The target was an ArsR family transcriptional regulator from Oceanospirillales.

Target sequence: MNFAEIVTQQQRLLILQMLEQDAAYSHNEGVLQSGLQYMGHAISRDALRASMDWLSDVALITVSEMPGVGKIAKITARGLDVARGLTTVTGVARPQPGA

Starting binder, a 66-residue minibinder: METESEKVYKKRLRQLNRFIREAKREVKENGGDPASLRLLKVWKKAKRTHIRLWKQFLADQAAAAQ

The predicted pose of the binder on its target:
């Protein structure tokens, strides 16, 4: 594909990894956006929401909405396998060894 | 002529270089504070990853042209 898609696929992996590392396996969209920025991926809220919708469409997360908070992502069992590198999904980058 | 992919790569590479420069300045101002050093390491890793992904993209493009 093009390089912009490669960067998007990396961002999708990072979202799954942030959710996997959380004790409740969930984050709201603000936390996810801030976490990506901290890891060198400054993206718009619209781009983040597009990635969340994409991940939900392929059943790697579920998305709900809470008034006053916004969208909340919770990782699924398959999403955990992808975050840990135990399986692969087209459209999500593979975890690198030693990272 | 620069492709769209090259523009995307170079734009983010410039952002990462700026972040690294700013993080290095913060380390100096804070006397090597552990939090500042960890942030610098995060940005340097992000830059290494970005360059690796670009090199793989170029390799994949070359293979597809065969």
């Amino acid at each position: 594909m093009n390089f912009a898609e490669i960067v998007t696929q990396q961002q999708r992996l990072l979202i799954l990894q942030m959710l996997e590392q959380d004790a409740a396996y969930s984050h709201n969209e603000g936390v996810l956006q801030s976490g990506l920025q901290y890891m060198g991926h400054a993206i718009s809220r619209d781009a983040l929401r597009a990635s969340m919708d994409w991940l939900s469409d392929v059943a790697l997360i579920t998305v709900s909405e809470m008034p006053g908070v916004g969208k909340i992502a919770k990782i699924t069992a398959r999403g955990l396998d992808v975050a840990r590198g135990l399986t692969t999904v087209t459209g999500v980058a593979r975890p690198q060894p030693g990272a | 002529m620069e492709t769209e992919s090259e523009k995307v790569y170079k734009k983010r590479l410039r952002q990462l270089n700026r972040f690294i420069r700013e993080a290095k300045r913060e380390v100096k101002e804070n006397g090597g504070d552990p939090a500042s050093l960890r942030l610098l390491k995060v940005w340097k890793k992000a830059k290494r990853t970005h360059i690796r992904l670009w090199k793989q993209f170029l390799a994949d493009q070359a293979a597809a042209a065969q």

All structures and all effects on binding described here were computed with a structure prediction model, and none was measured.

The first mutant combined R12M, in the binder's first helix, with F57L, in its second, and was compared with the starting design as the baseline. Together the changes were predicted to be severely damaging. In the baseline, the binder's Arg12 hydrogen-bonded to the backbone of the target's Gly40 and to the target's His41, while Phe57 lay against the target's Asn2, Phe3 and Ile6. The mutant could not be placed reliably, so its new contacts cannot be read. Methionine has no charge with which to replace arginine's polar contacts, which may account for part of the loss, but the two changes were not separated. The baseline was unchanged.

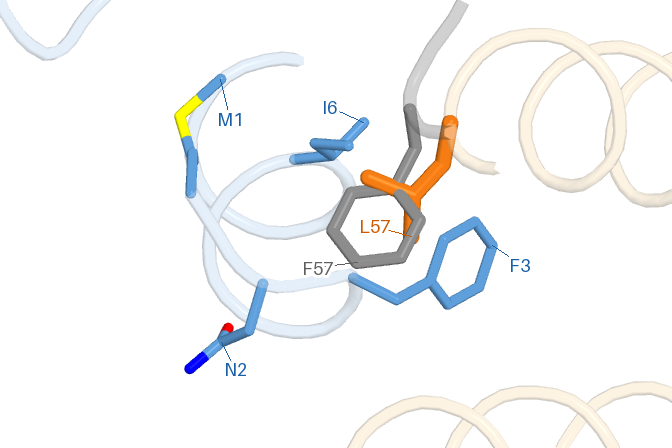
Close-up of F57L, with the old side chain in gray, the new one in orange and the target's Met1, Asn2, Phe3 and Ile6 in blue. These views use one predicted model apiece and draw its polar contacts as dashes; only those that persist from model to model count as bonds in the text.

The second mutant carried a single change, F57M, at the same position near the end of the second helix. It was predicted to be tolerated, with affinity about level with the baseline. Met57 kept contact with the target's Phe3 and Ile6 but lost Asn2, and the binder's Ser5 now also touched Phe3. Methionine is large and nonpolar, like phenylalanine, which probably explains why the exchange cost so little. The baseline was kept.

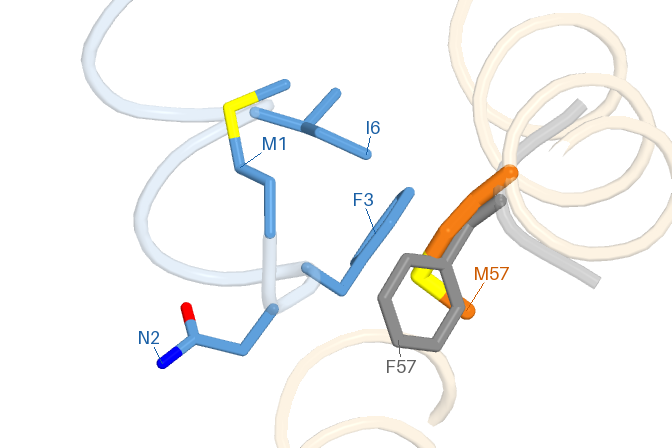
Close-up of F57M beside the target's Met1, Asn2, Phe3 and Ile6.

The next mutant paired M1H, at the binder's flexible start, with Y9F, in the first helix. Its predicted affinity was essentially the same as the baseline's. Residue 1 had no steady contact with the target either before or after the change. Tyr9 had rested on the target's Phe3, and Phe9 did likewise. The ring that makes this contact was retained, so the tyrosine hydroxyl seems to contribute little. The baseline did not change.

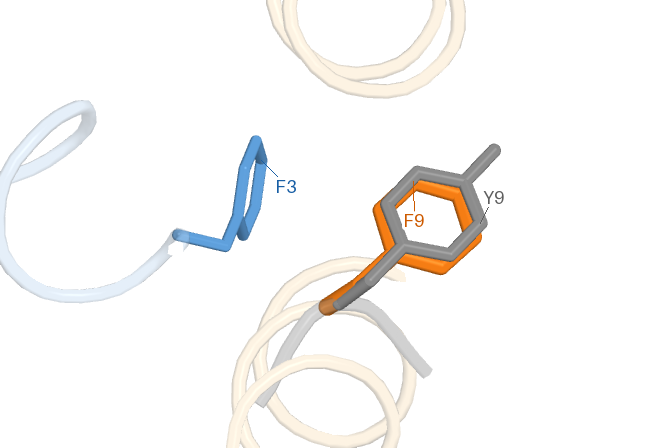
Close-up of Y9F beside the target's Phe3.

R12G was then tested alone. The modelled interaction became weaker. Gly12 has no side chain, and the hydrogen bonds to the target's Gly40 backbone and His41 disappeared with the arginine. The whole pose also shifted: the binder's Val42 moved onto the target's Gln37, Trp43 exchanged Gly40 for Ala42, and Ala46 reached Gly40, while Leu39 lost Tyr38 and Arg52 lost Gln96. The likely reason is the loss of arginine's polar contacts, for which the new contacts did not compensate. The baseline stood.

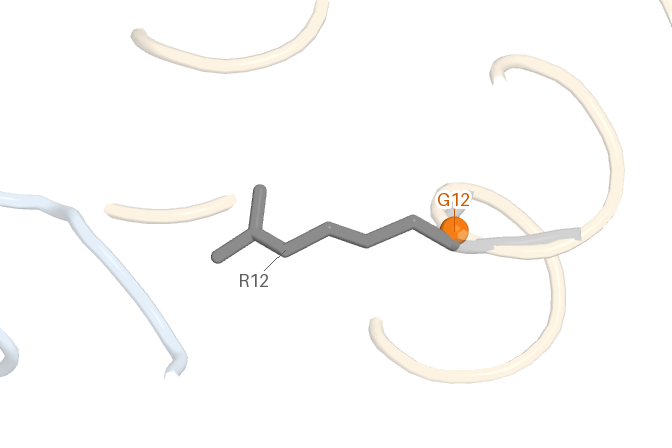
Close-up of R12G, with the old binder laid onto the new pose; no target residue is close enough to be drawn.

Two changes in the second helix followed, W43L and H50L. Predicted affinity was much higher, and this mutant became the new baseline. Trp43 had lain against the target's Gly40; Leu43 made only marginal contact with Tyr38, Met39 and Gly40. Position 50 stayed on the target's Phe3, now through leucine. Elsewhere, the binder's Leu16 reached Gly40, Val42 reached Met39, and Arg52 hydrogen-bonded to Gln96. A nonpolar side chain plausibly suits Phe3 better than the more polar histidine, but the pair does not show which change mattered more.

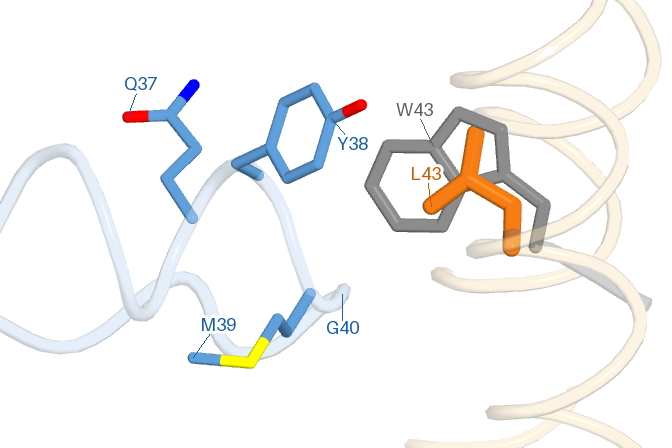
Close-up of W43L beside the target's Gln37, Tyr38, Met39 and Gly40.

The following mutant joined S5D, near the start of the first helix, to L16I, further along it. The modelled interface improved, and the pair was carried into the baseline. Ser5 had touched the target's Phe3 and hydrogen-bonded to its backbone; Asp5 kept both contacts and added Asn2. At position 16, leucine's contact with Gly40 became a lighter one through isoleucine. Aspartate's negative charge may strengthen the polar contact at the target's first residues, although L16I could also have contributed.

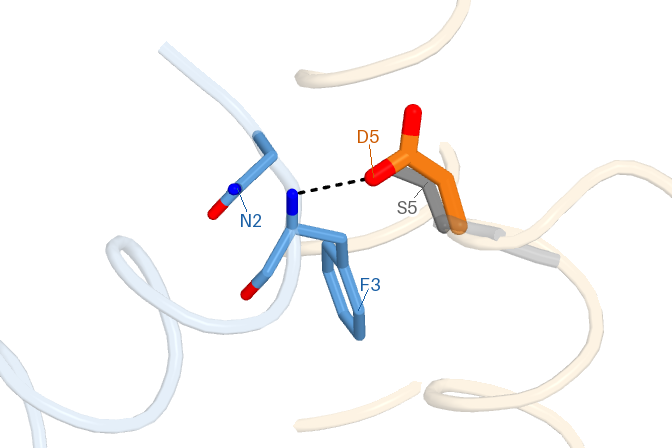
Close-up of S5D beside the target's Asn2 and Phe3.

R52G and W54M, both in the second helix, were introduced together. The modelled interaction became far weaker. Arg52 had lain against the target's Gln96, and glycine left that contact empty. Met54 still touched Phe3, as Trp54 had, but the binder's Phe19 lost its contact with Ala42. Glycine offers no side chain to reach Gln96, which may explain part of the drop; the share due to W54M is unknown. The baseline remained as it was.

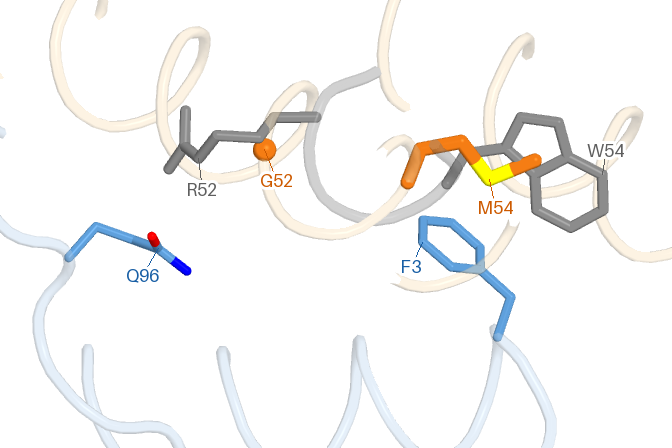
Close-up of W54M and R52G beside the target's Phe3 and Gln96.

In the next mutant, R12N was combined with I16Y, both in the first helix. The pair was predicted to be severely damaging. Asn12 made no steady contact in place of arginine's bonds to Gly40 and His41. Tyr16, by contrast, hydrogen-bonded to the backbone of the target's Gly40 and Ala42 and rested on Ala42. The pose shifted: Val42 gained Gln37 and Ala46 gained Gly40, but Val8 lost Phe3, Phe19 lost Gly40 and Leu39 lost Tyr38. Asparagine is shorter than arginine and uncharged, which probably left His41 out of reach. The baseline was retained.

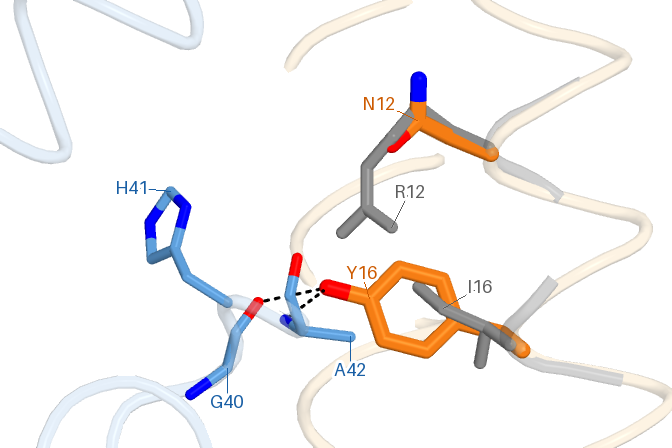
Close-up of R12N and I16Y beside the target's Gly40, His41 and Ala42, with the old binder laid onto the new pose.

D5S, which restored the original serine, was tested together with R52A. Predicted affinity was lower than the baseline's. Ser5 kept the hydrogen bond to the Phe3 backbone and its contact with that residue, but lost Asn2. Ala52 no longer reached the target's Gln96, and the binder's Val8 came away from Phe3. Alanine is too small to replace arginine's contact, a plausible contributor, although the return to serine may have cost something as well. The baseline was not replaced.

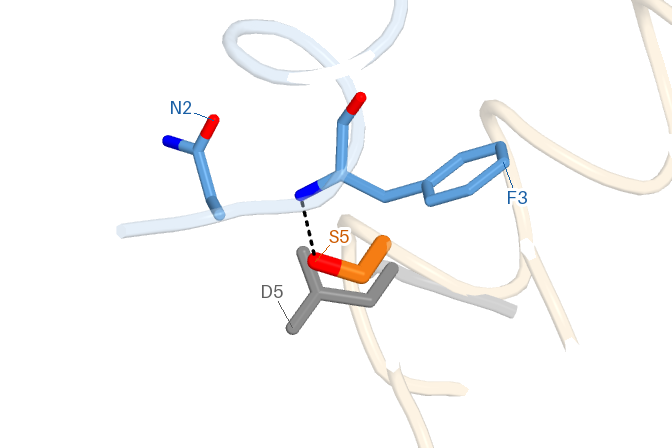
Close-up of D5S beside the target's Asn2 and Phe3.

Position 5 was changed again in D5T, this time alongside L53F in the second helix. The modelled interface deteriorated sharply. In the baseline, Asp5 held the target's Asn2 and Phe3, and Leu53 lay among Phe3, Ile6 and Gln10. The model gave no dependable placement for the mutant, so the fate of these contacts is uncertain. Phenylalanine is bulkier than leucine and may not fit among three target residues, but the loss cannot be assigned to either change. The baseline held.

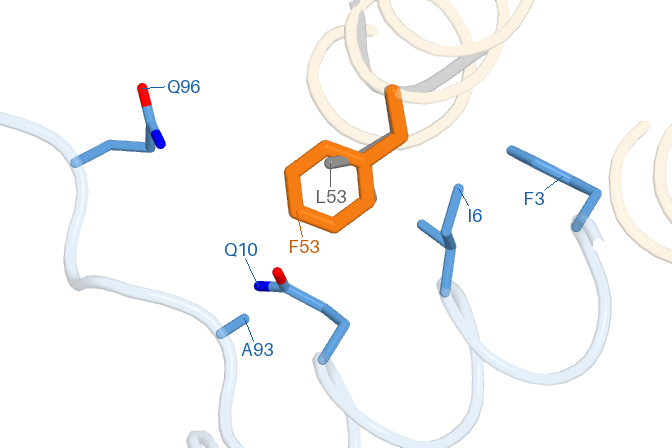
Close-up of L53F, with the variant laid onto the earlier design's pose, beside the target's Phe3, Ile6, Gln10, Ala93 and Gln96.

A46F and R52L, both in the second helix, came next. The mutant was expected to bind with greatly reduced affinity. Phe46 settled on the target's Met39, which Ala46 had only grazed, whereas Leu52 kept no more than a slight touch on Gln96. The binder's Val42 lost Met39, and Lys45 lost Ala99. The larger ring at position 46 may have displaced Val42 from Met39, while leucine lacks the polar group that arginine offers to Gln96. The earlier baseline stayed in use.

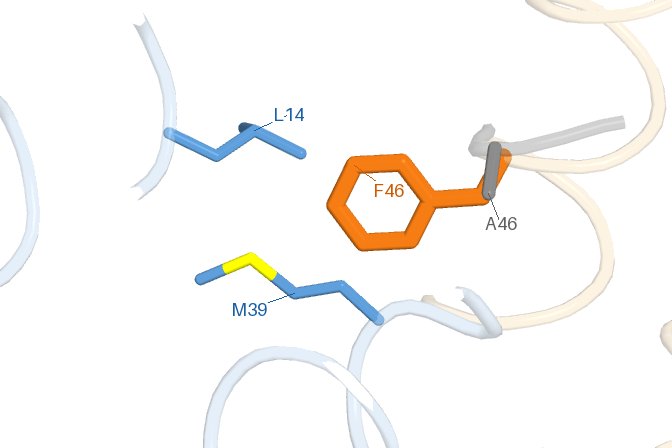
Close-up of A46F beside the target's Leu14 and Met39.

The neighbouring changes Q15T and I16Q were made in the first helix. Together they were predicted to be damaging. Gln15 had no steady contact, and Thr15 only skimmed the target's Ala42. Gln16 lay more fully against Gly40 than isoleucine had, and the binder's Phe19 gained Gln37. These contacts do not explain the loss, since nearly every difference was a gain. The baseline was left in place.

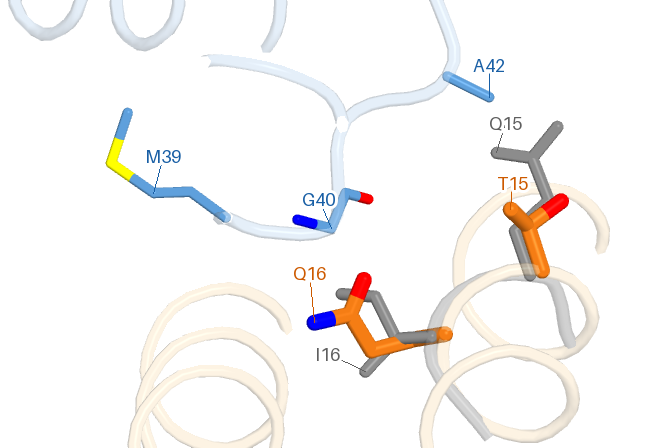
Close-up of I16Q and Q15T beside the target's Met39, Gly40 and Ala42.

Q15L, in the first helix, was then paired with L50F, in the second. The modelled interaction became much weaker. Leu15 made no steady contact, and Phe50 still rested on the target's Phe3, as leucine had. What disappeared was the whole set of contacts made by the binder's Arg12 with Gly40 and His41. That loss is the likeliest reason for the drop, but the contacts do not show which change caused it. The baseline did not move.

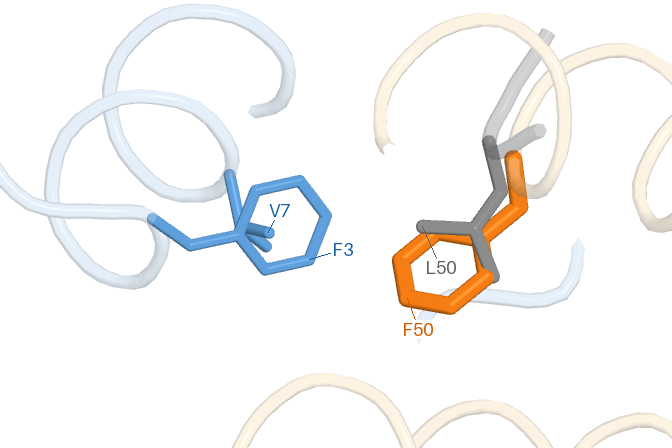
Close-up of L50F beside the target's Phe3 and Val7.

Two adjacent contact positions in the second helix were altered by L53W and W54M. Predicted affinity was far lower. Leu53 had lain against the target's Phe3, Ile6 and Gln10, and Trp54 against Phe3. No trustworthy placement was obtained for the mutant, so its contacts remain unknown. Tryptophan is much larger than leucine and may be too bulky for position 53, though W54M could share the blame. The baseline was unaltered.

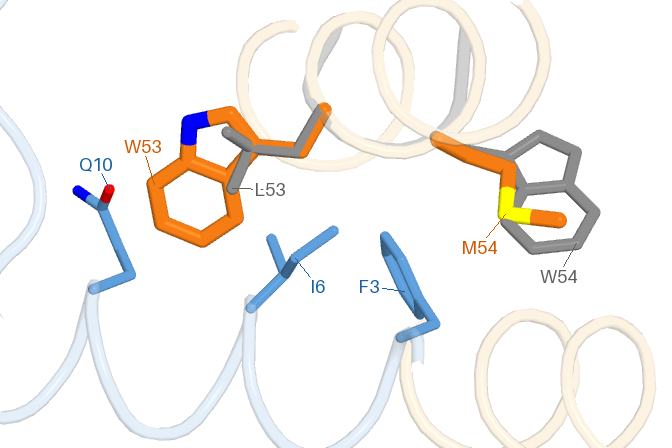
Close-up of L53W and W54M, with the variant laid onto the earlier design's pose, beside the target's Phe3, Ile6 and Gln10.

I16A tested position 16 alone. The change was predicted to be damaging. Ile16 had made only light contact with the target's Gly40, and Ala16 made none that lasted. More strikingly, the binder's Arg12 lost its hydrogen bonds to Gly40 and His41. Isoleucine's bulk may therefore help indirectly, by supporting the arrangement in which Arg12 reaches the target. The baseline was kept.

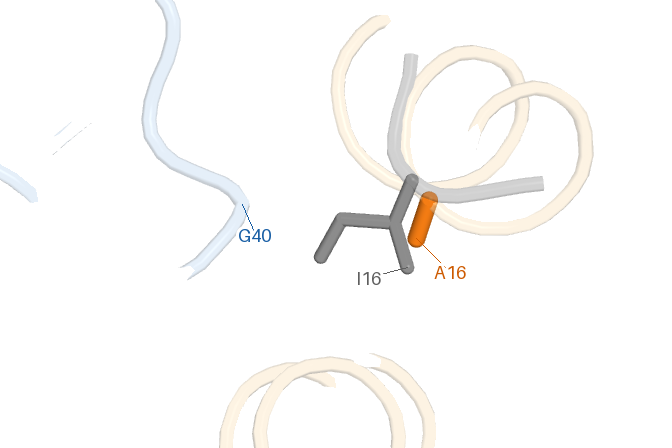
Close-up of I16A beside the target's Gly40.

L43Y placed an aromatic residue back at position 43 of the second helix. The modelled interface deteriorated. Tyr43 made fuller contact with the target's Tyr38, Met39 and Gly40 than leucine had, yet the binder's Lys45 lost Ala99. More contact at this position did not mean stronger predicted binding, perhaps because a large ring is harder to accommodate there than leucine. The baseline continued unchanged.

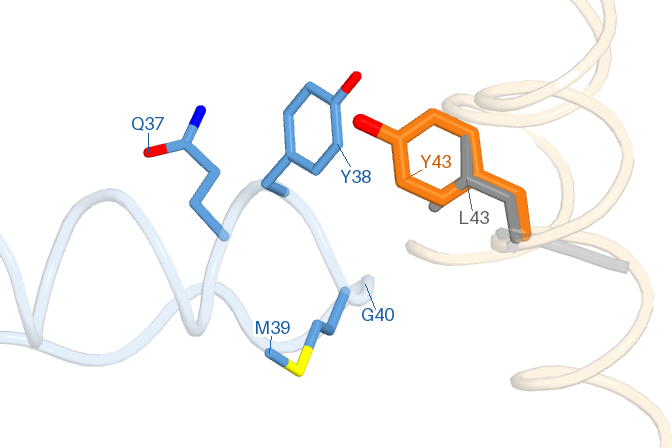
Close-up of L43Y beside the target's Gln37, Tyr38, Met39 and Gly40.

F19H, in the first helix, and F57T, in the second, were combined. The effect was predicted to be severely damaging. Phe19 had lain against the target's Gly40 and Ala42, and Phe57 against Asn2, Phe3 and Ile6. The mutant had no reliable modelled placement. Both changes replaced a large nonpolar side chain with a more polar one, a probable cause, but their separate effects are unknown. The baseline persisted.

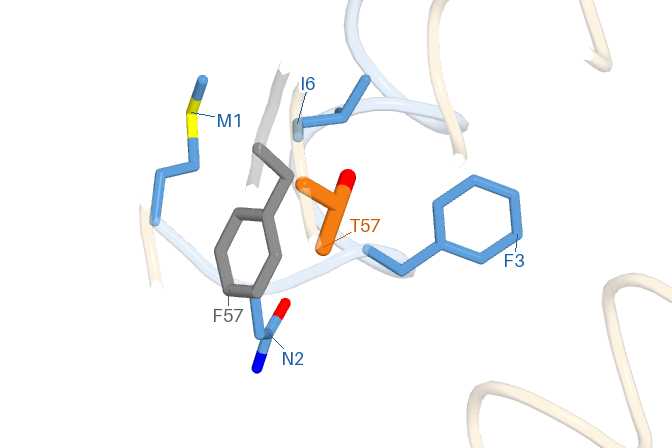
Close-up of F57T beside the target's Met1, Asn2, Phe3 and Ile6.

L39R was a single change at the start of the second helix's contact surface. It was predicted to be advantageous, and it entered the baseline. Leu39 had rested on the target's Tyr38. Arg39 kept that contact and added hydrogen bonds to the backbone of Gln37 and Tyr38. Leucine's side chain cannot form such bonds, so the added polar contacts are the likely source of the gain.

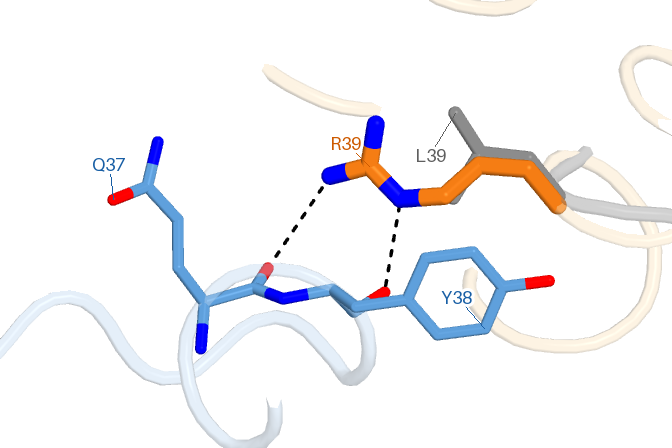
Close-up of L39R beside the target's Gln37 and Tyr38.

R38K changed the residue just before it. The change was predicted to be tolerated, leaving affinity about the same. Arg38 had only brushed the target's Tyr38, and Lys38 did the same. The positive charge was conserved and the contact was slight, which fits the absence of an effect. The baseline was not updated.

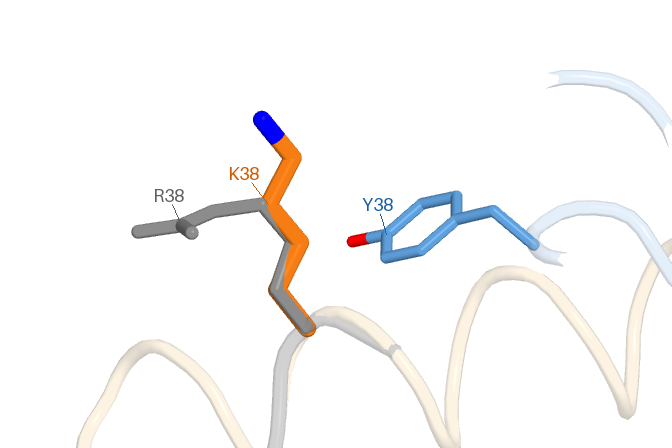
Close-up of R38K beside the target's Tyr38.

The best design overall was therefore the baseline that included L39R. It differed from the starting binder by S5D, L16I, L39R, W43L and H50L, and its predicted affinity was much higher.

Final binder: METEDEKVYKKRLRQINRFIREAKREVKENGGDPASLRRLKVLKKAKRTLIRLWKQFLADQAAAAQ

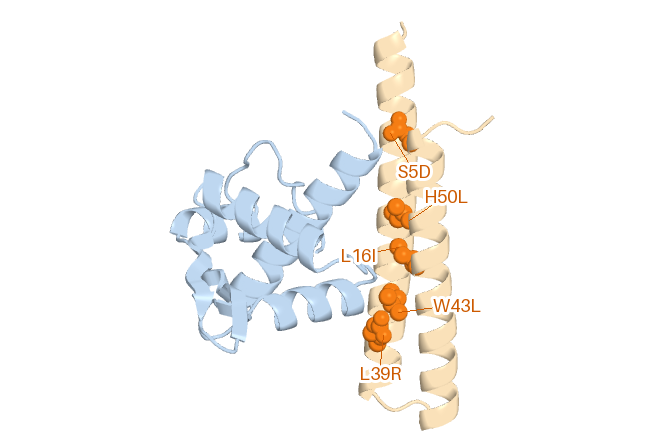
The whole final complex, with the target in pale blue, the binder in pale orange and the side chains that differ from the start as orange spheres.

The predictions favor a binder that grips two regions of this target. Around the target's Phe3 and Ile6, they favor nonpolar side chains: leucine at 50 and 53, and a large one at 57, where phenylalanine and methionine served equally well. An aromatic ring suffices at 9, and tryptophan at 54 is best kept, although its replacement was only tested alongside other changes. Aspartate at 5 appears to suit Asn2 and the Phe3 backbone, again without an isolated test. Around Gln37 to Ala42, arginine is favored at 12 and 39 for its polar contacts, phenylalanine at 19 with less certainty, and isoleucine at 16. Leucine at 43 is preferred to a larger aromatic residue. Arginine at 52, facing Gln96, was lost only in weaker pairs, so keeping it is prudent. The predictions advise against removing Arg12 or trimming residue 16 to alanine, and they caution against aromatic bulk at 46 and 53. They also show that added contacts alone do not ensure a stronger predicted interaction.